# Fitting an antibody to a hemerythrin-like protein

The surface this antibody Fv covers is a largely helical patch of nonpolar, polar and charged side chains on a hemerythrin-like domain-containing protein from Alphaproteobacteria. All structures and binding outcomes here are computed rather than measured.

Target sequence: MTFAADLILSSNVPFIKQGHPLIAKYVDEICEELACRKPLNEILAKIDQLMEDIEPYLLCKSECQAKHNCEPHIYPHDILQRLIDLRNTLSSFGDSMPPSVAVLETRQWAQLHIFSDDIHCQHCAKVLPKQ

Starting design: VH: EVQLQESGPSLVKPSQTLSLTCSVTGDSVTSDIWSWIRKFPGNKLEYMGYIGFYGMPAYHPSLKSRISITRDTSKNQHYLQLSSVTTEDTATYYCANQDKGYWGEGTLVTVSA VL: DIVLTQSPATLSVTPGDSVSLSCRASQSVSSFLHWYQQKSHESPRLLIKYATESVSGIPSRFSGSGSGTDFTLSINSVETEDFGMYFCQQVDYWPFTFGGGTKLEIK

Folding the sequences together gives this model.
Amino acid sequence: MTFAADLILSSNVPFIKQGHPLIAKYVDEICEELACRKPLNEILAKIDQLMEDIEPYLLCKSECQAKHNCEPHIYPHDILQRLIDLRNTLSSFGDSMPPSVAVLETRQWAQLHIFSDDIHCQHCAKVLPKQ
Amino acid sequence: EVQLQESGPSLVKPSQTLSLTCSVTGDSVTSDIWSWIRKFPGNKLEYMGYIGFYGMPAYHPSLKSRISITRDTSKNQHYLQLSSVTTEDTATYYCANQDKGYWGEGTLVTVSA
Amino acid sequence: DIVLTQSPATLSVTPGDSVSLSCRASQSVSSFLHWYQQKSHESPRLLIKYATESVSGIPSRFSGSGSGTDFTLSINSVETEDFGMYFCQQVDYWPFTFGGGTKLEIK
């Protein structure tokens, strides 16, 4: 099942064009592992890798917001903090969090803070038609 | 057995803040995503928002400037606040858990001068 | 926002009939679609989650099918307690949205 591929903006803006597919791939892998109840340490490691690999996207997003005076729903440092909060919740609640809830929360983190948030900056909102 | 019950005023004046409480028994507010949904006259349902497993809320864009969803894990409750209400906010308000799909009985809130 | 169009608006049937209710999304929602039943003076009840997944406590005569934009709730051999309103909900794209409903009524 594809959890995040249909959430990606079609955009010529470089950090979106490069960043969204990378983040969507991580989200799809994390959600698949959650849904299959893979070992928690493997899931947490994948989130940790996403935290490392998301940094270029977050820096470019911050520069775009500052340069174009965009009105974001969320600032890039808060995006990372909410991913940290997700990781810590998964680590603390482990087996007591239903897989479908964990999947929903992970997808919502990406949708609300990554994929749909970039459309609020008019310079970032140049969305291409989906294929 | 999971039960949800909404409580709060049934009549609110325009421009006031609507405040509702959802009390949960038989489950923990940390075990699911907890949402507020309203049903307008004419049977139209609107998903107003939710508070997530780790405390992150999500709000319907049309309500974002005037809605707040919070929880108190020690009381096993979650809350809706909707500010600056108008007569268009007249509806039956439900709380629900998203994954398990249990809804409260609903509470009719009328916004009237 | 994703618009869910349910058809027919009203479906009149005799107990024992098998029926299909349609929900069509304005864009793909993958399999992220739920079905609810709401009887008069009751709160909604979840019937089917994620297009096809059964819910504990729901009679087996209810089943769901479809993906993408076209979804169907099937009721095999309608019983008298099945009459009421049926709503679909998409949970793929925020904000989550509901269909306008189908009323299932006795003929």
């Amino acid at each position: 099942m594809t959890f995040a591929a249909d959430l990606i903006l079609s955009s010529n803006v470089p950090f979106i064009k490069q960043g969204h597919p990378l983040i969507a791939k991580y989200v799809d892998e994390i959600c698949e592992e959650l849904a299959c109840r893979k070992p928690l340490n493997e899931i947490l490691a994948k989130i940790d890798q996403l935290m490392e690999d998301i940094e270029p996207y977050l820096l470019c997003k911050s520069e775009c917001q500052a340069k174009h005076n965009c009105e974001p729903h969320i600032y890039p440092h808060d995006i990372l903090q909410r991913l940290i909060d997700l990781r810590n919740t998964l680590s603390s609640f482990g087996d007591s969090m239903p897989p479908s809830v964990a999947v929903l929360e992970t997808r919502q983190w990406a949708q609300l803070h990554i994929f749909s948030d970039d459309i609020h900056c008019q310079h970032c909102a140049k969305v291409l038609p989906k294929q | 057995e999971v039960q949800l019950q909404e409580s709060g005023p049934s009549l609110v004046k325009p421009s006031q803040t609507l405040s509702l409480t959802c009390s949960v028994t038989g489950d923990s507010v940390t075990s699911d995503i907890w949402s507020w949904i309203r049903k307008f006259p004419g049977n139209k349902l609107e998903y107003m928002g939710y508070i997530g497993f780790y405390g992150m809320p999500a709000y319907h864009p049309s309500l974002k400037s005037r809605i707040s969803i919070t929880r108190d894990t020690s009381k096993n409750q979650h809350y809706l606040q909707l500010s600056s209400v108008t007569t268009e906010d007249t509806a039956t308000y439900y709380c629900a858990n998203q994954d398990k799909g249990y809804w409260g009985e609903g509470t009719l809130v009328t916004v009237s001068a | 926002d994703i618009v869910l169009t349910q058809s027919p608006a009203t479906l009149s049937v005799t107990p024992g009939d098998s029926v299909s209710l349609s929900c069509r999304a304005s864009q793909s929602v993958s399999s992220f679609l739920h079905w609810y039943q709401q009887k008069s003076h009751e709160s909604p009840r979840l019937l089917i989650k994620y297009a096809t997944e059964s819910v504990s406590g729901i009679p087996s005569r209810f089943s769901g099918s479809g993906s993408g934009t076209d979804f169907t709730l099937s009721i095999n051999s309608v019983e008298t307690e099945d009459f009421g309103m049926y709503f679909c909900q998409q949970v793929d794209y925020w904000p989550f949205t509901f269909g306008g409903g189908t009323k299932l009524e006795i003929k």

Binder residues are marked heavy or light, and numbering runs sequentially along each chain. Each design is made from, and compared with, the best so far, called the template.

## Design 1

Heavy F53 rests against target T89, F93, M97, V101 and E105, and heavy Y54 against target D85, T89 and E105. Would you expect heavy F53T with heavy Y54F to destabilise the complex?

Yes, the predicted complex is greatly destabilised, with no reliable placement. Threonine probably covers this largely nonpolar patch poorly, though either mutation may contribute.

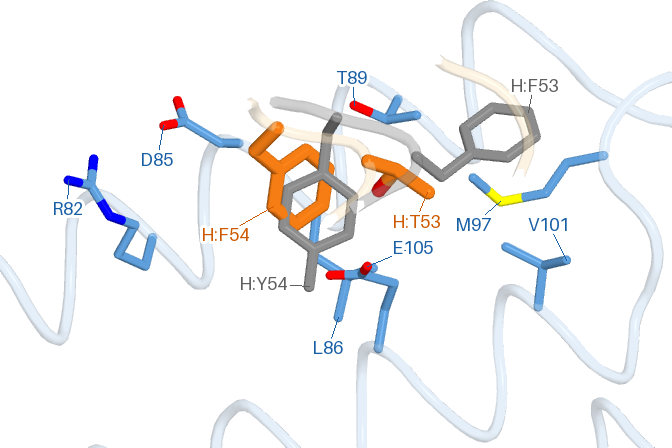
Heavy F53T and Y54F near target T89, M97 and E105, with old side chains gray, new ones orange and target residues blue. The close-ups each come from a single predicted structure, whose polar contacts are dashed; some don't hold up in repeat predictions, and the text doesn't count them.

## Design 2

Light S31 has no lasting contact, while light Y93 touches target L7 and Q111. Is light S31K with light Y93W a gain, a loss or neutral for binding?

Neutral, by prediction, so the template stays. The lysine finds no steady partner and the tryptophan meets target F3, perhaps trading one packing site for a comparable one.

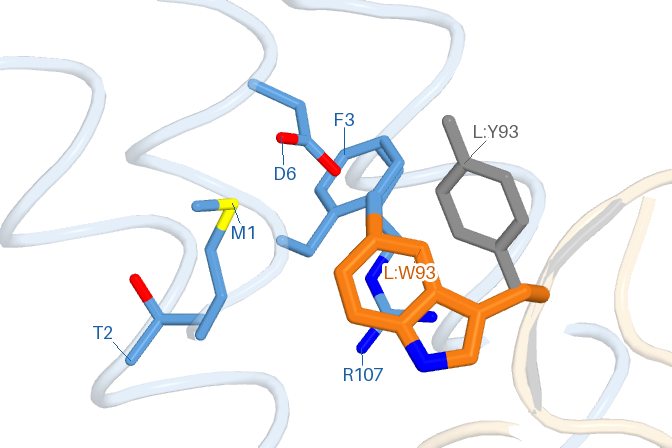
Light Y93W near target F3 and D6, with the old binder overlaid on the new pose.

## Design 3

Heavy F53 covers the patch around target F93, and light F32 touches target M1 and R107. Does heavy F53Y with light F32Y make the association less stable?

Yes, the modelled association becomes far less stable, and its geometry is uncertain. Each ring gains a hydroxyl, which may be costly to bury without a hydrogen-bond partner.

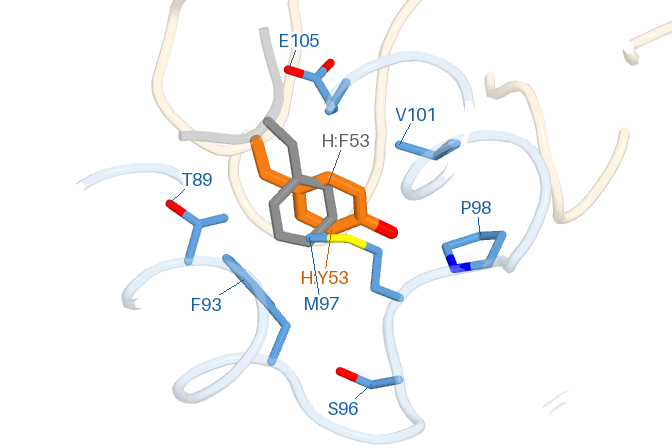
Heavy F53Y beside target F93, M97 and V101.

## Design 4

Heavy Y54 lies against target D85, T89 and E105, while light S28 grazes target D6. Is heavy Y54G with light S28F better, worse or a tie?

Better, by prediction, and both mutations enter the template. The glycine only brushes target T89, and the phenylalanine target D6. Elsewhere, light Y93 now packs against target D6 and hydrogen-bonds to its backbone, and light W94 packs against target Q111. The mutated residues' own contacts do not explain the gain; the loops may simply settle differently.

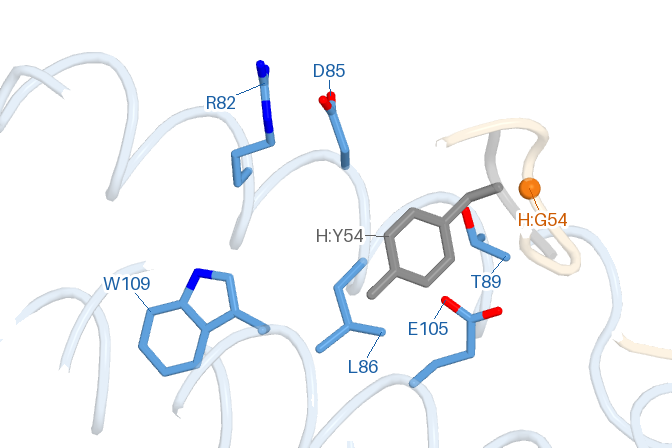
Heavy Y54G near target D85, T89 and E105.

## Design 5

Heavy M56 leans on target R82, and light F28 skims target D6. Would heavy M56Q with light F28S be a gain or a loss for binding?

A large predicted loss, with no dependable binding geometry. Glutamine may pack less well than methionine along arginine's carbon chain, or the light-chain ring may matter more than its faint contact suggests.

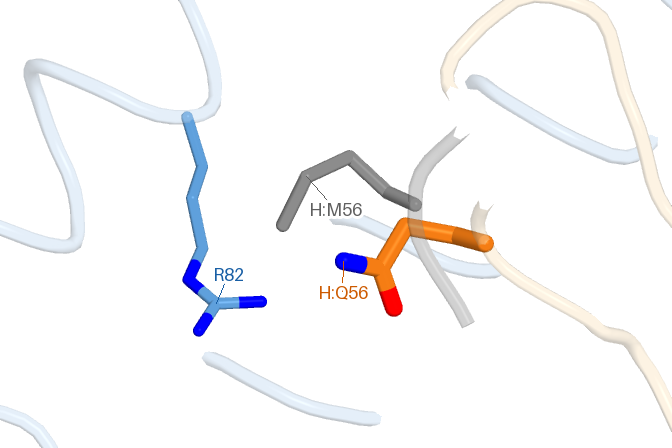
Heavy M56Q beside target R82.

## Design 6

Heavy Y50 packs against and hydrogen-bonds to target Q108, while light Y93 engages target D6 and L7. Would you expect heavy Y50R with light Y93P to destabilise the complex?

Yes, severe destabilisation is predicted, and no clear arrangement emerges. Arginine may bury an unpaired charge, while proline removes an aromatic ring and could distort CDR-L3.

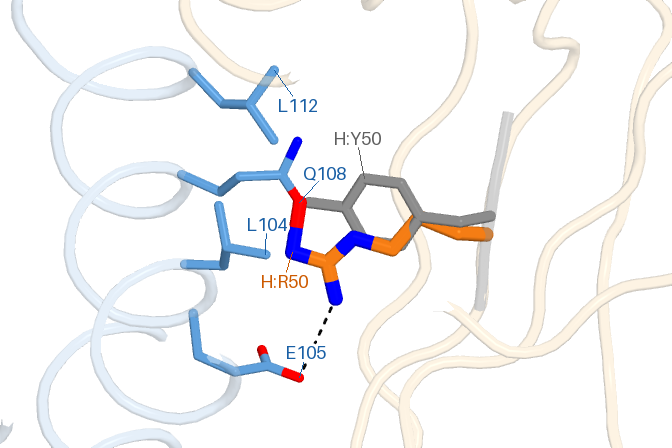
Heavy Y50R near target L104, Q108 and L112.

## Design 7

Heavy D99 hydrogen-bonds to target S100 and touches target V101, while light F96 sits against target L104 and Q108. Does heavy D99Y with light F96L make the association less stable?

Yes, much less stable in the prediction, which cannot place the binder reliably. Tyrosine may be too bulky to replace aspartate's hydrogen bond, and leucine may cover the helix less fully.

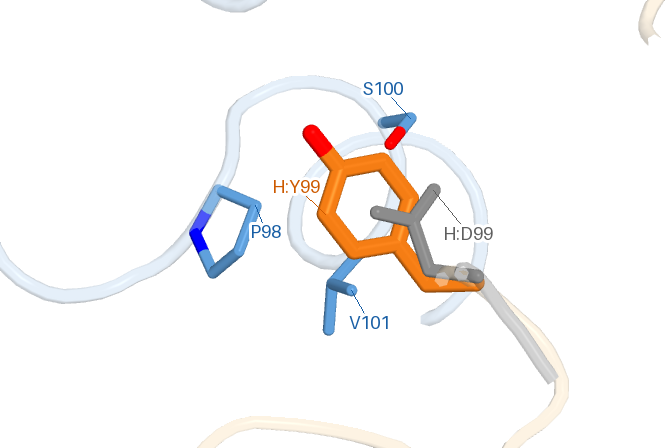
Heavy D99Y overlaid on the template's pose near target S100 and V101.

## Design 8

Heavy Y50 meets target Q108 through packing and a hydrogen bond. Light Y93 touches target D6 and L7, hydrogen-bonding to the former's backbone. Is heavy Y50Q with light Y93F better, worse or a tie?

Better, as modelled, and both mutations join the template. Glutamine keeps the hydrogen bond to target Q108, suggesting that a ring is dispensable there. The phenylalanine lies against target S116 and I119, a site that may suit a ring without a hydroxyl.

Target Q111 gains a hydrogen bond to the light V91 backbone and packing from light F96, and heavy D99 reaches target L104. Meanwhile heavy I33 leaves target V101, and the backbone bonds from light D92 to target R107 and light W94 to target Q111 disappear.

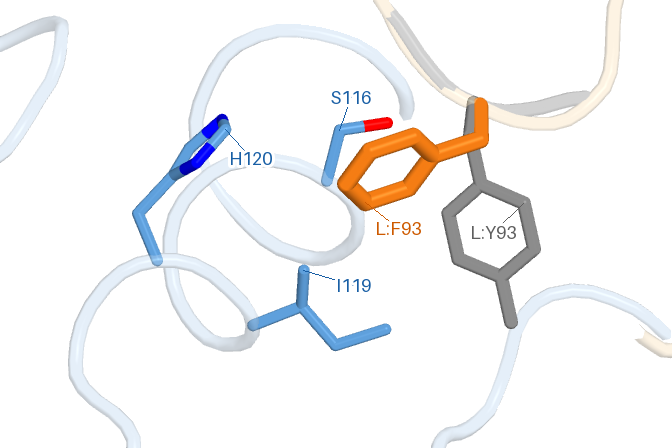
Light Y93F near target S116 and I119, with the old binder overlaid on the new pose.

## Design 9

Heavy D32 just reaches target V101, and heavy Q50 hydrogen-bonds to target Q108. Would heavy D32E with heavy Q50D be a gain or a loss for binding?

A large computed loss, leaving the binder's position unresolved. Aspartate is shorter than glutamine and charged, so it may miss the hydrogen bond and resist burial. The glutamate's share is unknown.

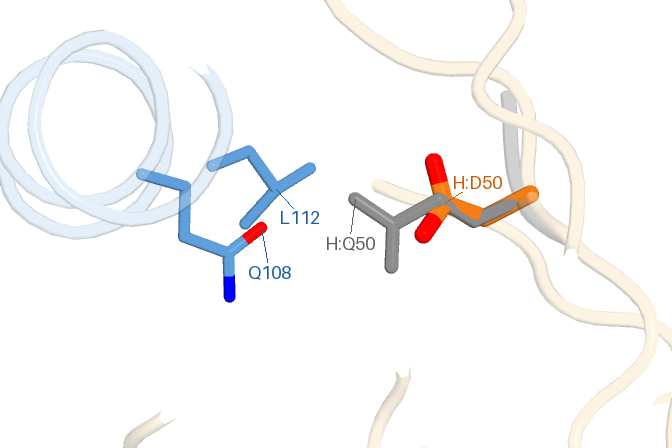
Heavy Q50D overlaid on the template's pose near target Q108 and L112.

## Design 10

Light F32 lies along target R107, and the light V91 backbone hydrogen-bonds to target Q111. Would you expect light F32W with light V91L to destabilise the complex?

Yes, the predicted complex is less stable. Both contacts persist, the tryptophan also reaches target L104, and the leucine backbone adds a bond to target R107. These contacts do not explain the loss, though crowding by larger side chains might.

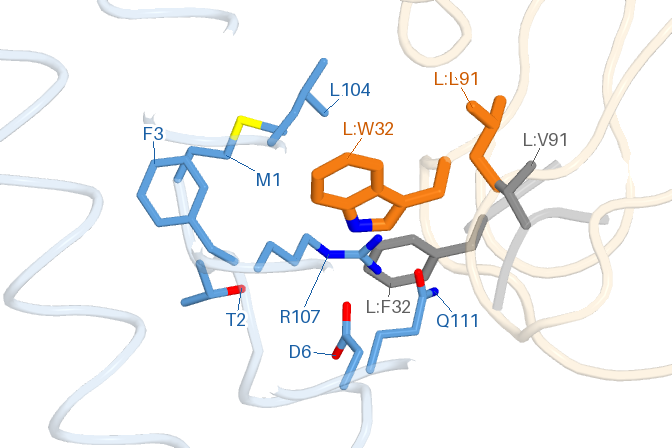
Light F32W and V91L near target L104, R107 and Q111.

## Design 11

In the current template, light F28 touches target K130 and Q131, and light F93 touches target S116 and I119. Is light F28S with light F93Y a gain, a loss or neutral for binding?

A large predicted loss, without a trustworthy pose. Both mutations restore starting residues, so context seems to matter: the rearranged interface may depend on one or both phenylalanines.

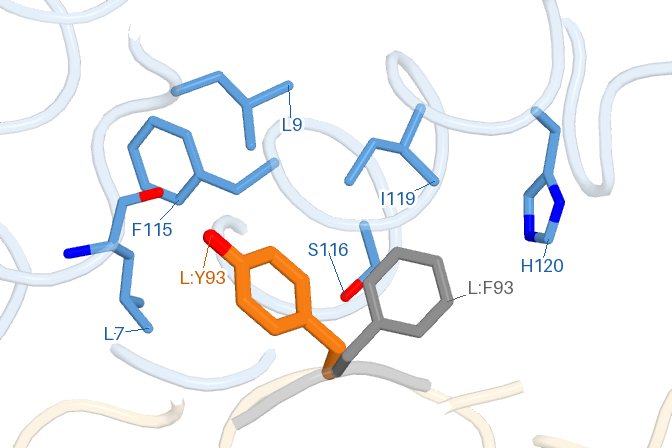
Light F93Y overlaid on the template's pose near target L7, F115 and I119.

## Design 12

Light S30 grazes target D6, while light F93 rests on target S116 and I119. Does light S30D with light F93I make the association less stable?

Yes, it is expected to be far less stable, and no convincing pose appears. The new aspartate may repel target D6, and branched isoleucine may not reproduce the ring's packing.

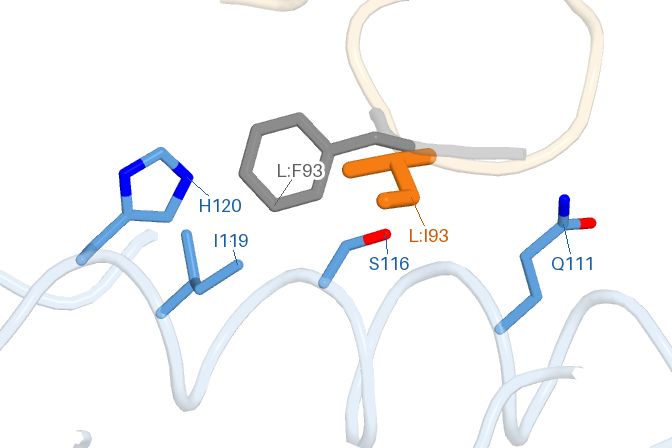
Light F93I overlaid on the template's pose near target S116 and I119.

## Design 13

Heavy F53 covers the patch around target F93 and M97, and the heavy P57 backbone hydrogen-bonds to target R82. Is heavy F53S with heavy P57F better, worse or a tie?

Far worse, by prediction. The binder shifts, neither new residue holds a contact, and heavy I33 loses target L104. Serine is probably too small and polar for the patch, and replacing proline may reshape CDR-H2.

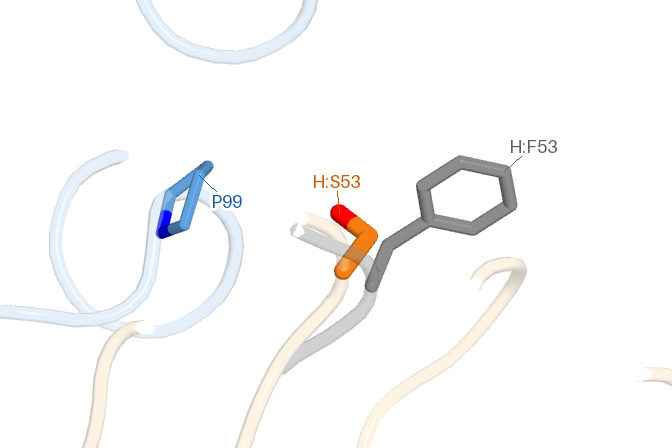
Heavy F53S near target P99, with the old binder overlaid on the new pose.

## Design 14

Heavy F53 touches target T89, F93, M97, V101 and E105, with a backbone bond to the glutamate. Light W94 touches target L112 and makes a backbone bond to target S116. Would heavy F53V with light W94H be a gain or a loss for binding?

A predicted gain, and both mutations enter the template. Valine keeps every contact except target V101, and histidine keeps those of the tryptophan. Heavy T30 now reaches target F93, and light F93 reaches target L7. Smaller side chains may let their neighbours approach, although neither mutation can be credited alone.

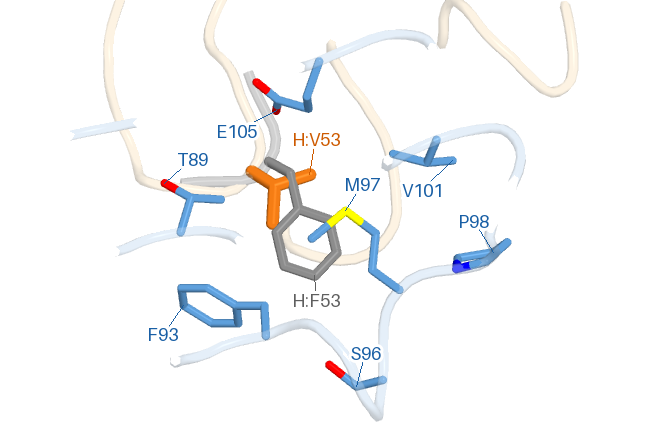
Heavy F53V beside target T89, F93, M97 and E105.

## Design 15

Heavy V53 sits against target T89, F93, M97 and E105, and heavy M56 now against target D85. Would you expect heavy V53Q with heavy M56H to destabilise the complex?

Yes, the modelled complex is greatly destabilised and its arrangement unclear. A polar amide probably suits the nonpolar patch poorly, and histidine may fit less readily than flexible methionine.

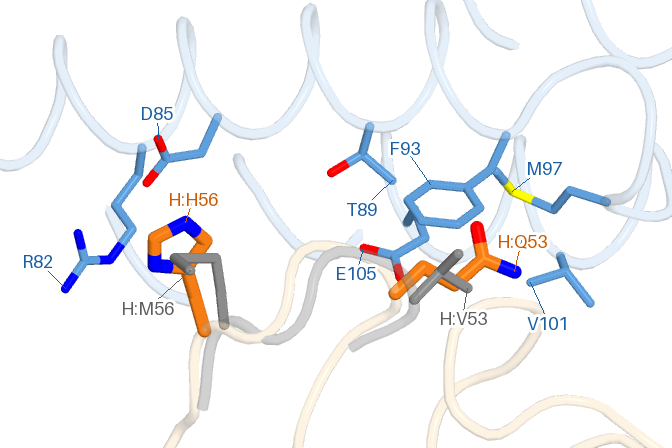
Heavy V53Q and M56H overlaid on the template's pose near target D85, F93 and M97.

## Design 16

Heavy V53 occupies the same patch, while heavy G54 only brushes target T89, F93 and E105. Is heavy V53T with heavy G54F a gain, a loss or neutral for binding?

A large predicted loss, with no reliable placement, as with this residue pair in design 1. Threonine resembles valine in shape but swaps a methyl for a hydroxyl, so polarity is a plausible cause. The added ring could also interfere.

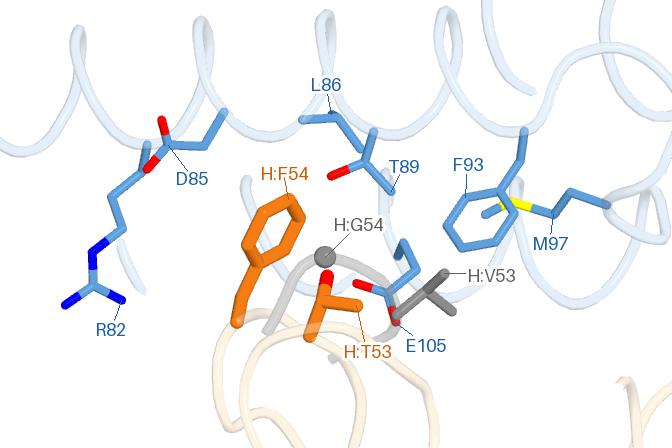
Heavy V53T and G54F near target T89, F93 and E105.

## What does this target want from a binder?

The best overall is design 14, predicted to bind far better than the start. It carries heavy Y50Q, F53V and Y54G, and light S28F, Y93F and W94H.

Final design: VH: EVQLQESGPSLVKPSQTLSLTCSVTGDSVTSDIWSWIRKFPGNKLEYMGQIGVGGMPAYHPSLKSRISITRDTSKNQHYLQLSSVTTEDTATYYCANQDKGYWGEGTLVTVSA VL: DIVLTQSPATLSVTPGDSVSLSCRASQFVSSFLHWYQQKSHESPRLLIKYATESVSGIPSRFSGSGSGTDFTLSINSVETEDFGMYFCQQVDFHPFTFGGGTKLEIK

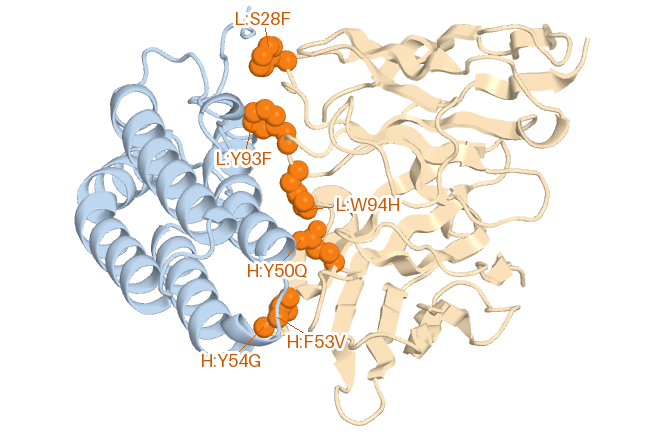
The whole final complex, with the target pale blue, the binder pale orange and side chains changed from the start as orange spheres.

Because mutations come in pairs, preferences at single positions are inferences. On the heavy chain, the predictions favor nonpolar valine or phenylalanine at heavy 53, against target F93 and M97, and a neutral hydrogen-bonding residue at heavy 50, facing target Q108. The best design also has glycine at heavy 54, and keeps heavy I33 on target L104, heavy M56 on target D85 and heavy D99 bonded to target S100.

On the light chain, they favor phenylalanine at light 93, against target L7, F115 and I119, and at light 28, beside target K130. Histidine suffices at light 94, on target L112. Light F32, light F96 and the CDR-L3 backbone together engage target R107, Q108 and Q111, with light D92 forming a salt bridge to the arginine.

The predictions disfavor designs with a hydroxyl or amide at heavy 53, a charge at heavy 50, proline or isoleucine at light 93, or extra bulk at light 32 and 91 together.